# Shaping a two-helix minibinder against an archaeal DUF365 protein

The surface this binder covers is made mostly of loops, with a few strands between them and helices at the edges. It offers an exposed methionine, aromatic rings, small polar residues and several positive charges. It belongs to a DUF365 domain-containing protein from Methanosarcinales, and the binder is a 63-residue miniprotein that meets it with two helices and their connecting loop.

Target sequence: MDEIVSIIFPLPKEAIDFMFSNNRDVYIKYTSREPKKKSRIRIKKNITLFIYQSGGGKSIVGEATIKKIDFLDMNTILNTYHGRLMISDDEFRRYAKGRENKKALVLELTGLKRYKKEIQISKPVTMAGIFLTTEKMREVIGDV

Starting binder: SKEERRKKAKELLDVLIERLEFAERYAKSGGKEEEENQFPIDGDDIAIMLYIAEEIRRYLLDD

Structure prediction before any mutation:
């Protein structure tokens, strides 16, 4: 049985630029559920988050380590993580429109690092992202 | 500027198309998409695509 050691989640270019230019260390994603409980596949702290630039580039542009994992509603997120989100507070309010009381996945990150040379990968990563074992990470990212 | 907003809208449109292509493959497979991702494609993924479309519209309409 293989343990998950990393994940790849997508962000559009504008959010990536904002995140790294402003040292924003909190990633938000609305999802209807936690990873399936019967699955070995769970997001846990101390694994690597790889950031994929969505929109056809097929590139991993940076990484961070997951420090804390939570599921919180919009107001709690804005109150707790003001000025730290990977998008502006105004953008998050627009993203949350119609789902303000729904809990979103919240990843507090450390060691946020943008690569000088992006890692090109052969397959696109889409909205759902990818959870990686050590072996799968070598296939997708290459040896690190 | 008008050109800056158009460029941002195009970038988001590329994102939206990428997500729609994945959703189409997922639907054609009957929900058994071969990707190893951990989150099923559901209403939250549709809501993200709607949000992206609304952001494209906002950039193009300057509000």
């Amino acid at each position: 049985m293989d343990e998950i050691v990393s994940i790849i989640f997508p962000l559009p270019k504008e959010a990536i630029d904002f995140m790294f230019s402003n040292n924003r260390d909190v990633y938000i994603k609305y999802t209807s559920r936690e990873p399936k409980k019967k699955s070995r596949i769970r997001i846990k702290k101390n694994i690597t988050l790889f950031i994929y630039q969505s929109g056809g580039g097929k590139s991993i542009v940076g990484e961070a380590t997951i420090k804390k994992i939570d599921f919180l509603d919009m107001n709690t997120i804005l109150n707790t993580y003001h000025g730290r989100l990977m998008i502006s507070d105004d953008e998050f309010r627009r993203y949350a429109k119609g789902r303000e009381n729904k809990k979103a996945l919240v990843l507090e990150l450390t060691g946020l690092k943008r690569y000088k040379k992006e890692i090109q990968i052969s397959k696109p990563v889409t909205m759902a992202g990818i959870f990686l074992t050590t072996e799968k990470m070598r296939e997708v990212i290459g040896d690190v | 500027s008008k050109e800056e907003r158009r460029k941002k809208a195009k970038e988001l449109l590329d994102v939206l198309i990428e997500r729609l292509e994945f959703a189409e493959r997922y639907a054609k497979s009957g929900g058994k998409e071969e990707e190893e991702n951990q989150f099923p494609i559901d209403g939250d993924d549709i809501a993200i695509m709607l949000y992206i479309a609304e952001e494209i519209r906002r950039y193009l309409l300057d509000d």

All structures and outcomes here are computed, so every statement about binding is a prediction from a modelled interface, not a measurement.

Each variant is built on the best design so far, called the template, and compared with it. Substitutions always refer to the binder.

## The connecting loop and its flanking helices

The first variant combines Arg19Glu and Asp42His. In the starting binder, Arg19 of the first helix lies against the target's Met127, while Asp42 in the loop hydrogen-bonds to the target's Ser32. The modelled interaction gets weaker, and no reliable binding pose emerges. Shortening one side chain or replacing the other's carboxylate could be responsible.

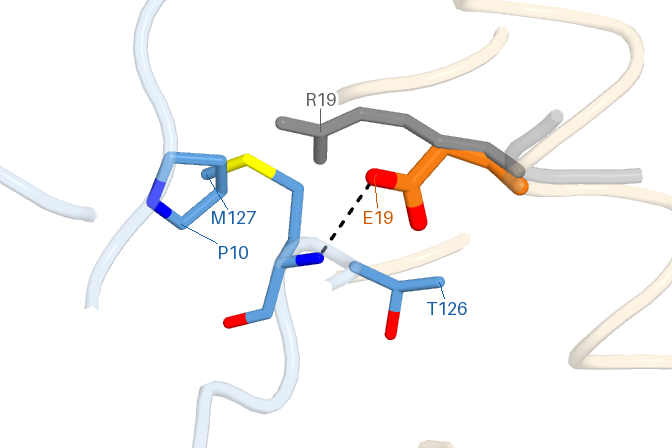
Arg19Glu near target Pro10, Thr126 and Met127, with the old side chain gray, the new one orange and target residues blue. These views use one predicted model apiece and draw its polar contacts as dashes; the description keeps to bonds found in a majority of the models.

Asp42Phe comes with Asp45Gly, changing the partner of target Ser32 and a second-helix residue that rests on target Met127. Again the modelled interaction weakens, leaving the binder's placement uncertain. Phenylalanine cannot make aspartate's hydrogen bond, and glycine tends to loosen helices, so either may contribute.

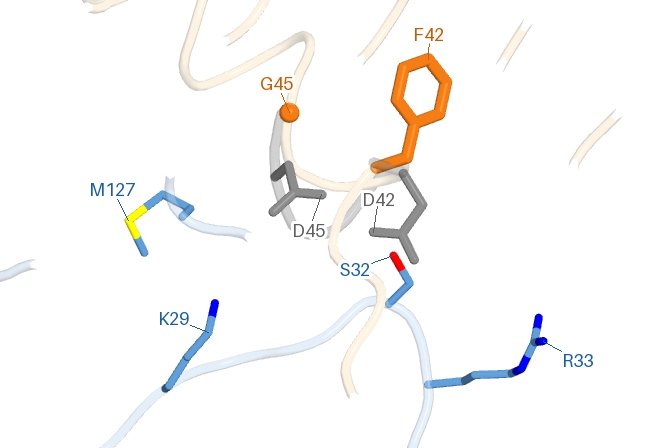
Asp42Phe and Asp45Gly with target Lys29, Ser32, Arg33 and Met127.

Next come Lys8Arg, Glu36Lys and Gln38Phe. Lys8 forms a salt bridge with target Glu14. In the loop, Glu36 grazes target Phe131 and Lys136, and Gln38 brushes target Ile41, Gly129 and Phe131. The result is a weaker modelled interaction with no dependable pose. A positive charge near the target's Lys136 is one possible cause.

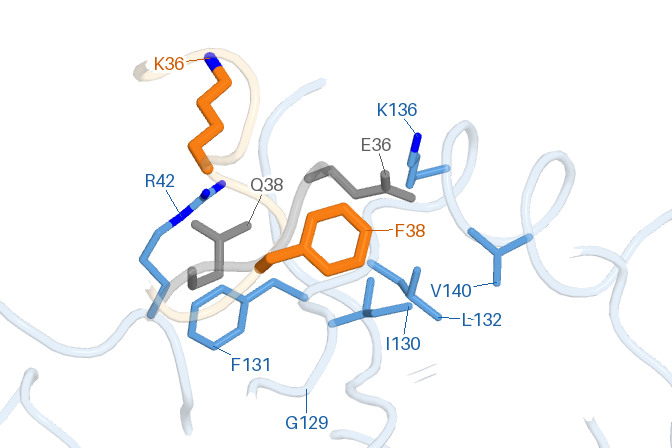
Gln38Phe and Glu36Lys near target Gly129, Phe131 and Lys136.

Asp42Lys, Tyr51Glu and Arg58Ile alter the hydrogen bond to target Ser32, a ring lying on target Arg94 and Tyr95, and an arginine close to that same Arg94. The modelled interaction is weaker, and the docking is unresolved. Any relief from separating like charges may be outweighed by losing the ring or the aspartate.

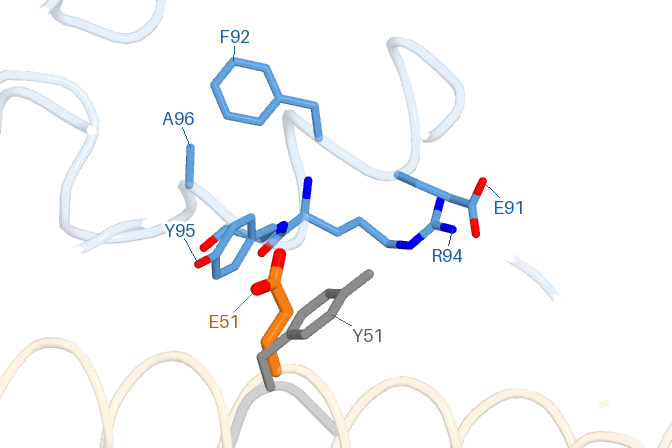
Tyr51Glu, laid onto the template's pose, with target Glu91, Arg94 and Tyr95.

Gln38Glu and Asp42Asn swap amide and acid at the residue skimming target Phe131 and the one bonded to target Ser32. This pair also weakens the modelled interaction and yields no trustworthy pose. Asparagine keeps aspartate's shape, so charge may matter at 42, although the accompanying substitution leaves that unproven.

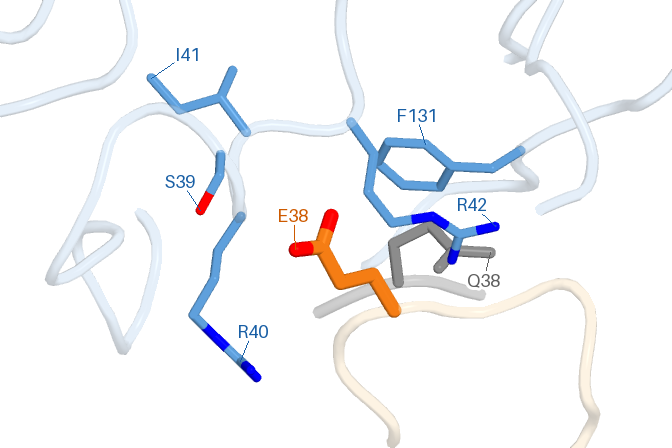
Gln38Glu near target Arg40, Ile41, Arg42 and Phe131.

Glu36Val alone replaces the loop glutamate that lightly touches target Phe131 and Lys136. The modelled interaction gets weaker, with no well-defined pose. Such slight contacts explain little, but the negative charge may suit this basic surface. The starting binder remains the template.

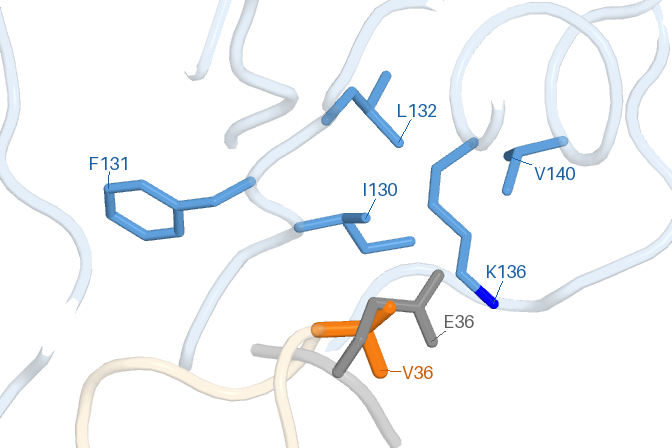
Glu36Val near target Phe131, Leu132 and Lys136.

## The first helix and the target's Met127 loop

Phe22Met puts a flexible side chain in place of a ring resting on target Thr126. The modelled interaction is essentially unchanged, and the template stays. Met22 touches both Pro124 and Thr126 of the target, and binder Asp45 gains a salt bridge to target Lys29. This site apparently accepts more than one hydrophobic shape.

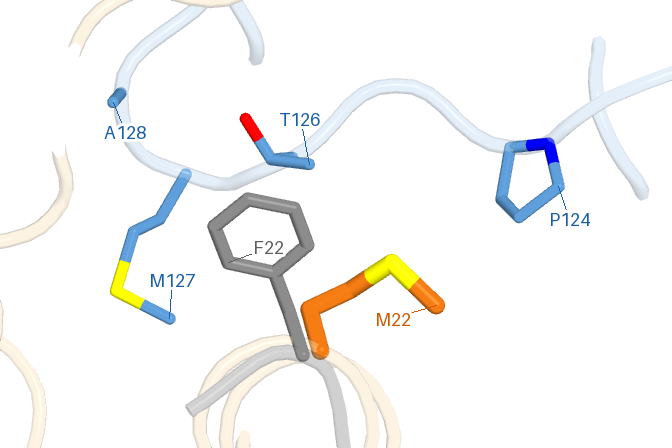
Phe22Met with target Pro124, Thr126, Met127 and Ala128.

Glu11Asn and Phe22Trp change a residue barely reaching target Lys13 and, again, the ring on target Thr126. Together they make the modelled interaction stronger, and both enter the template. Trp22 spans target Thr126 and Met127, whereas Asn11 remains peripheral and binder Lys8 loses its salt bridge. The broader ring is a plausible source of the gain, though it is not tested alone.

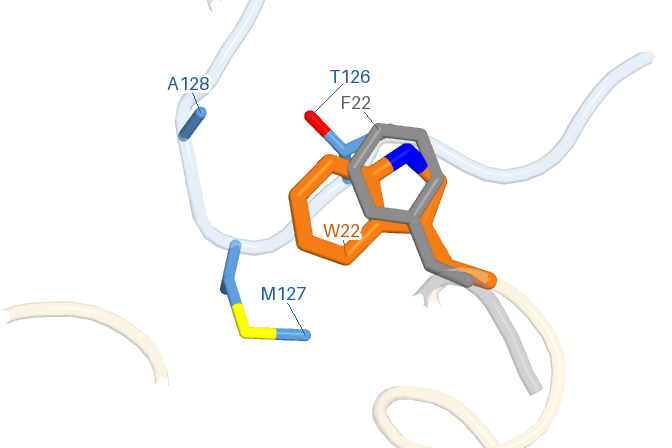
Phe22Trp with target Thr126, Met127 and Ala128.

Arg19Tyr replaces the arginine lying along target Met127, one helical turn from binder Trp22. The modelled interaction strengthens, and Tyr19 is carried forward. The tyrosine covers target Thr126 as well as Met127. Binder Ile48 now also reaches that methionine, and binder Glu18 gains a hydrogen bond to the backbone of target Gly56. A flat ring probably fits the methionine's nonpolar surface better than a flexible, charged chain does.

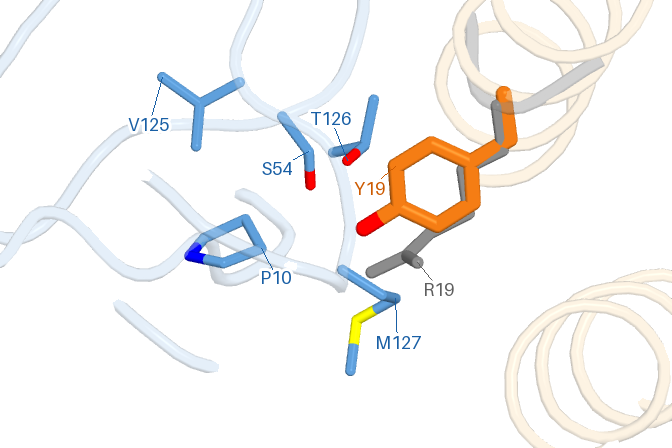
Arg19Tyr with target Pro10, Ser54, Thr126 and Met127.

## The start of the second helix

Glu34Trp and Asn37Glu alter loop residues with no lasting target contact. They come with Asp44His, at a residue that sits against target Tyr30 and Thr31, hydrogen-bonds to the side chain and backbone of target Ser32, and pairs with target Lys102. The modelled interaction becomes much weaker. His44 occupies the same spot without the hydrogen bonds or salt bridge, and binder Asp42 and Asp45 lose their pairing with target Arg33. The new loop residues stay clear of the target, making the missing carboxylate the leading suspect.

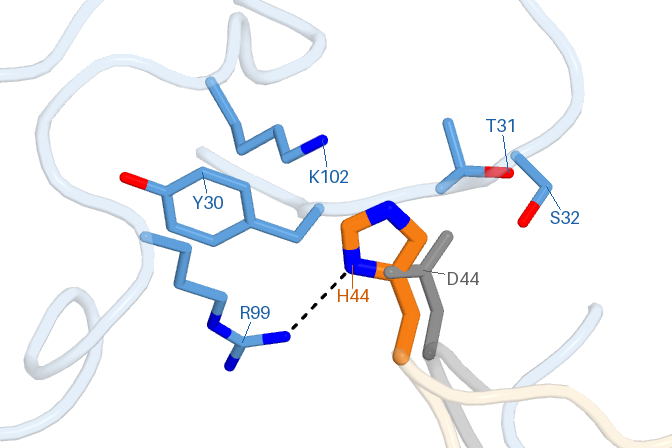
Asp44His with target Tyr30, Thr31, Ser32 and Lys102.

Ala47Gly removes a methyl group that only just meets target Arg99. The modelled interaction holds about level, and the template keeps alanine. Glycine is equally marginal, suggesting that the methyl contributes little.

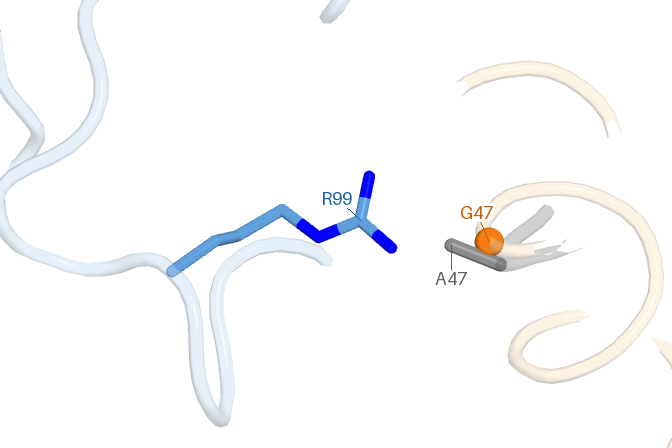
Ala47Gly beside target Arg99.

## The first helix and the target's Ser54 loop

Asp14Thr changes the residue resting on target Gly55. A weaker modelled interaction follows. Thr14 keeps that contact, but binder Glu18 no longer lies against target Tyr52 or bonds to the target's Gly56 backbone, and new contacts elsewhere do not compensate. Threonine's branching may disturb how the helix sits.

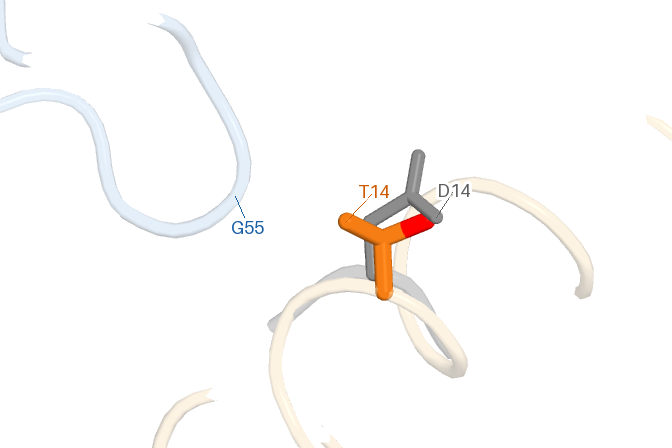
Asp14Thr beside target Gly55.

Val15Tyr and Tyr19Thr move the aromatic ring back a turn. In the template, Val15 touches target Pro12 and Ser54, and Tyr19 covers target Thr126 and Met127. The modelled interaction weakens sharply. Tyr15 reaches target Pro10, Ser54 and Met127, Thr19 retains only the methionine, and binder Glu18 loses contacts with target Tyr52, Gly55 and Gly56. Crowding at 15, lost coverage at 19, or both may explain it.

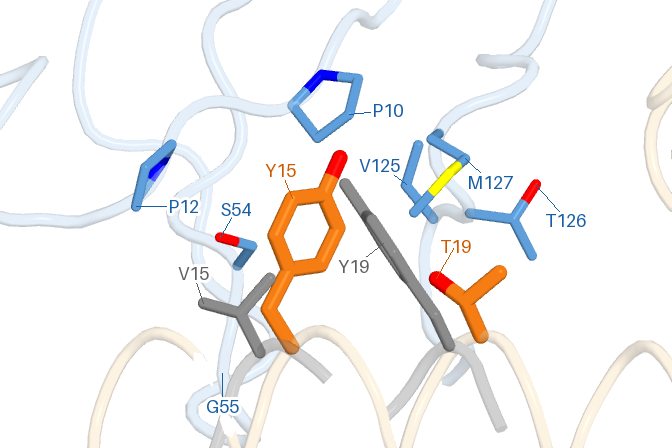
Val15Tyr and Tyr19Thr with target Pro10, Pro12, Ser54, Thr126 and Met127.

Val15Ile slightly enlarges the side chain on target Pro12 and Ser54, while Glu33Arg reverses a loop charge with no persistent partner. The modelled interaction is far weaker. Ile15 keeps valine's partners, but binder Leu12, Asp14 and Glu18 lose their packing on target Pro12, Gly55 and Tyr52, respectively. Extra bulk may prop the helix away. The binder's new arginine finds no partner, though its charge could still matter.

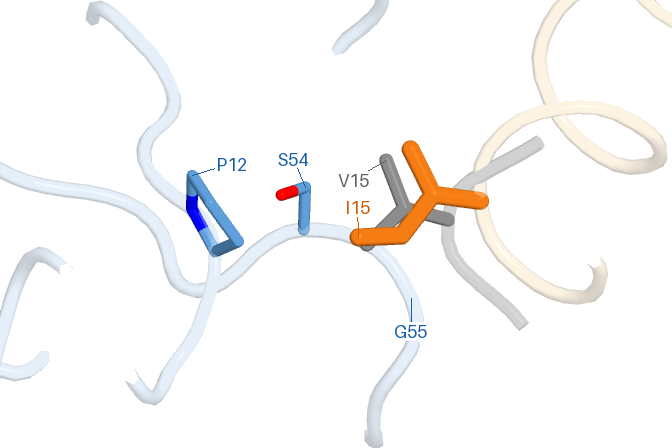
Val15Ile with target Pro12, Ser54 and Gly55.

## The loop and its neighbours around the target's Arg33 and Phe131

Tyr19Phe, Glu36Arg and Asp44Pro change the ring on target Thr126 and Met127, a loop residue now without steady contact, and the aspartate linking target Ser32 and Lys102. The modelled interaction loses a great deal of strength. Phe19 preserves the ring's contacts and Arg36 stays unengaged, but Pro44 makes neither the hydrogen bonds nor the salt bridge. As with histidine, filling this space seems a poor replacement for a carboxylate, although neither substitution is isolated.

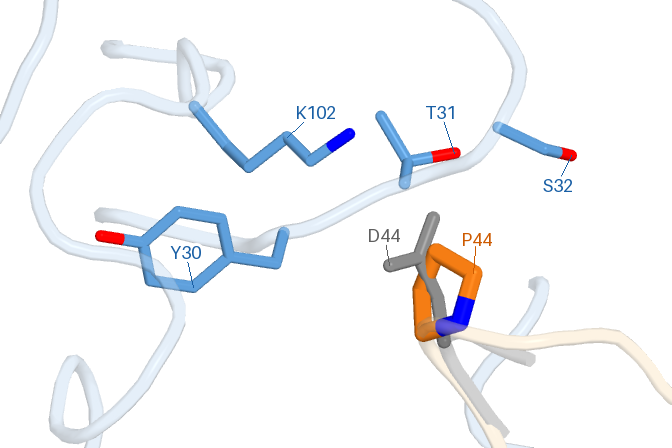
Asp44Pro with target Tyr30, Thr31, Ser32 and Lys102.

Glu34Asp, Phe39Val and Ala47Trp alter an unengaged loop residue, a ring touching target Arg33, Ala128 and Phe131, and the alanine near target Arg99. The modelled interaction gets weaker. Asp34 stays free and Trp47 leans on target Arg99, while Val39 retains only target Arg33. Binder Asp42 loses its salt bridge to that arginine, and binder Asp44 slips off target Tyr30. Valine may give up packing without offering anything polar in return, or tryptophan may displace the helix.

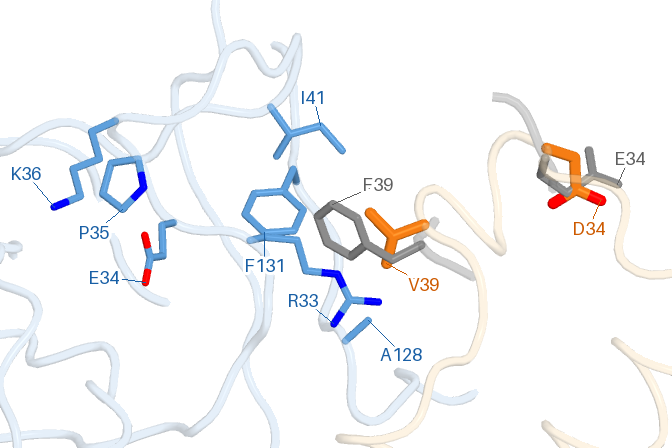
Phe39Val and Glu34Asp near target Arg33, Lys36, Ala128 and Phe131.

Tyr19Arg restores the original residue where the ring covers target Thr126 and Met127, and Asn37Glu changes a loop residue with no regular partner. A much weaker modelled interaction results. Arg19 touches only the methionine, and binder Phe39 leaves target Phe131. Glu37 gains a salt bridge to target Lys136, evidently not enough to compensate. This agrees with the earlier advantage of tyrosine over arginine.

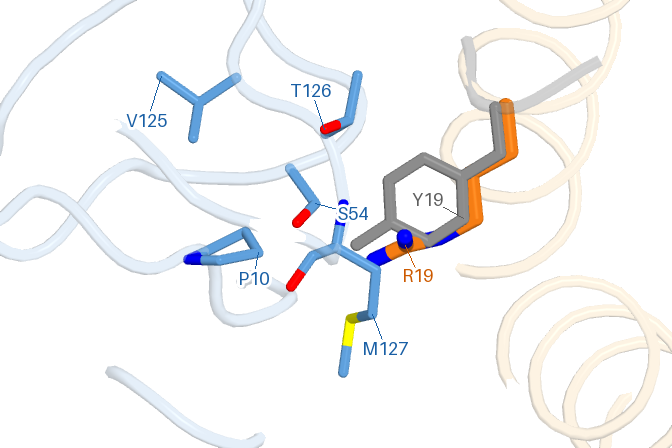
Tyr19Arg with target Pro10, Ser54, Thr126 and Met127.

Val15Ser, Gln38Ser and Phe39Asp replace the valine on target Pro12 and Ser54, a glutamine now lacking steady contact, and the ring on target Arg33, Ala128 and Phe131. The modelled interaction gets stronger, and all three join the template.

The pose shifts. Ser15 keeps valine's partners and adds a hydrogen bond to target Ser54. Ser38 bonds to target Thr126 and the backbone of target Gly129, and Asp39 forms a salt bridge with target Arg33, which binder Asp42 gives up. Short polar side chains probably let the binder settle against these loops, but their individual contributions cannot be separated.

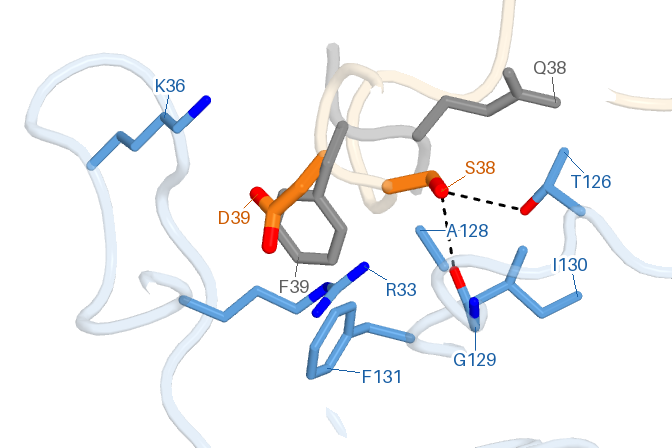
Phe39Asp and Gln38Ser with target Arg33, Thr126, Gly129 and Phe131.

## The second helix and the target's Arg94 helix

Ile48Met changes a residue resting on target Tyr95, and Glu55Arg reverses a charge that pairs with target Arg94 but lies near target Glu91. The modelled interaction is about as strong as before, so neither is kept. Met48 stays on the tyrosine, Arg55 pairs with target Glu91, and binder Tyr51 gains a hydrogen bond to that glutamate. Trading one salt bridge for another may leave little net difference.

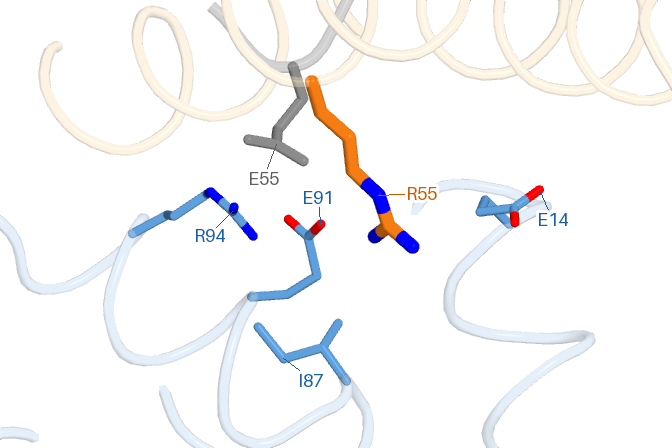
Glu55Arg with target Glu14, Ile87, Glu91 and Arg94.

## The whole interface

The best design carries Glu11Asn, Val15Ser, Arg19Tyr, Phe22Trp, Gln38Ser and Phe39Asp. Its modelled interaction is far stronger than the starting binder's, and its interface is confidently predicted.

Final binder: SKEERRKKAKNLLDSLIEYLEWAERYAKSGGKEEEENSDPIDGDDIAIMLYIAEEIRRYLLDD

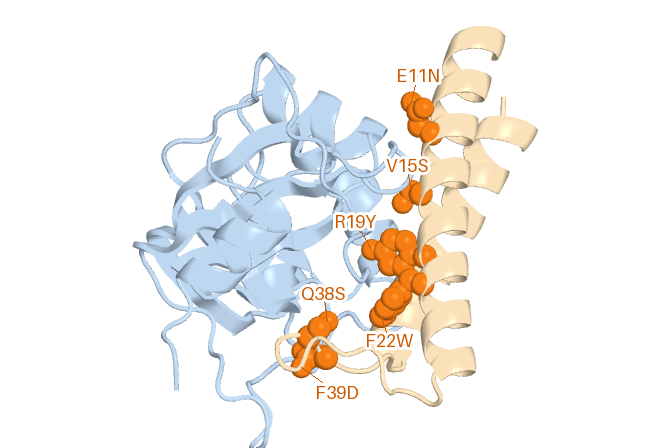
The final complex, with the target pale blue, the binder pale orange and side chains that differ from the start as orange spheres.

The predictions favor aromatic residues at binder positions 19 and 22, covering the target's Met127 loop. Tyr19 is the one gain isolated by a single substitution. Nearby, they favor a small polar residue at 15 facing target Ser54, with binder Asp14 against target Gly55 and binder Glu18 bonded to target Tyr52 and the Gly55 backbone.

In the binder's loop and the start of its second helix, they favor short polar and acidic side chains: Ser38 for target Thr126 and Gly129, Asp39 for target Arg33, Asp42 for target Ser32, and Asp44 for target Ser32 and Lys102. Binder Asn37 adds hydrogen bonding to the backbone of target Phe131. Farther along, nonpolar or aromatic residues at 48 and 51 cover target Tyr95, and position 55 appears to accept either charge.

The changes to avoid, on evidence mostly from combined substitutions, are extra bulk at 15, loss of the ring at 19, removal of the carboxylates at 42 and 44, and added positive charge in the binder's loop.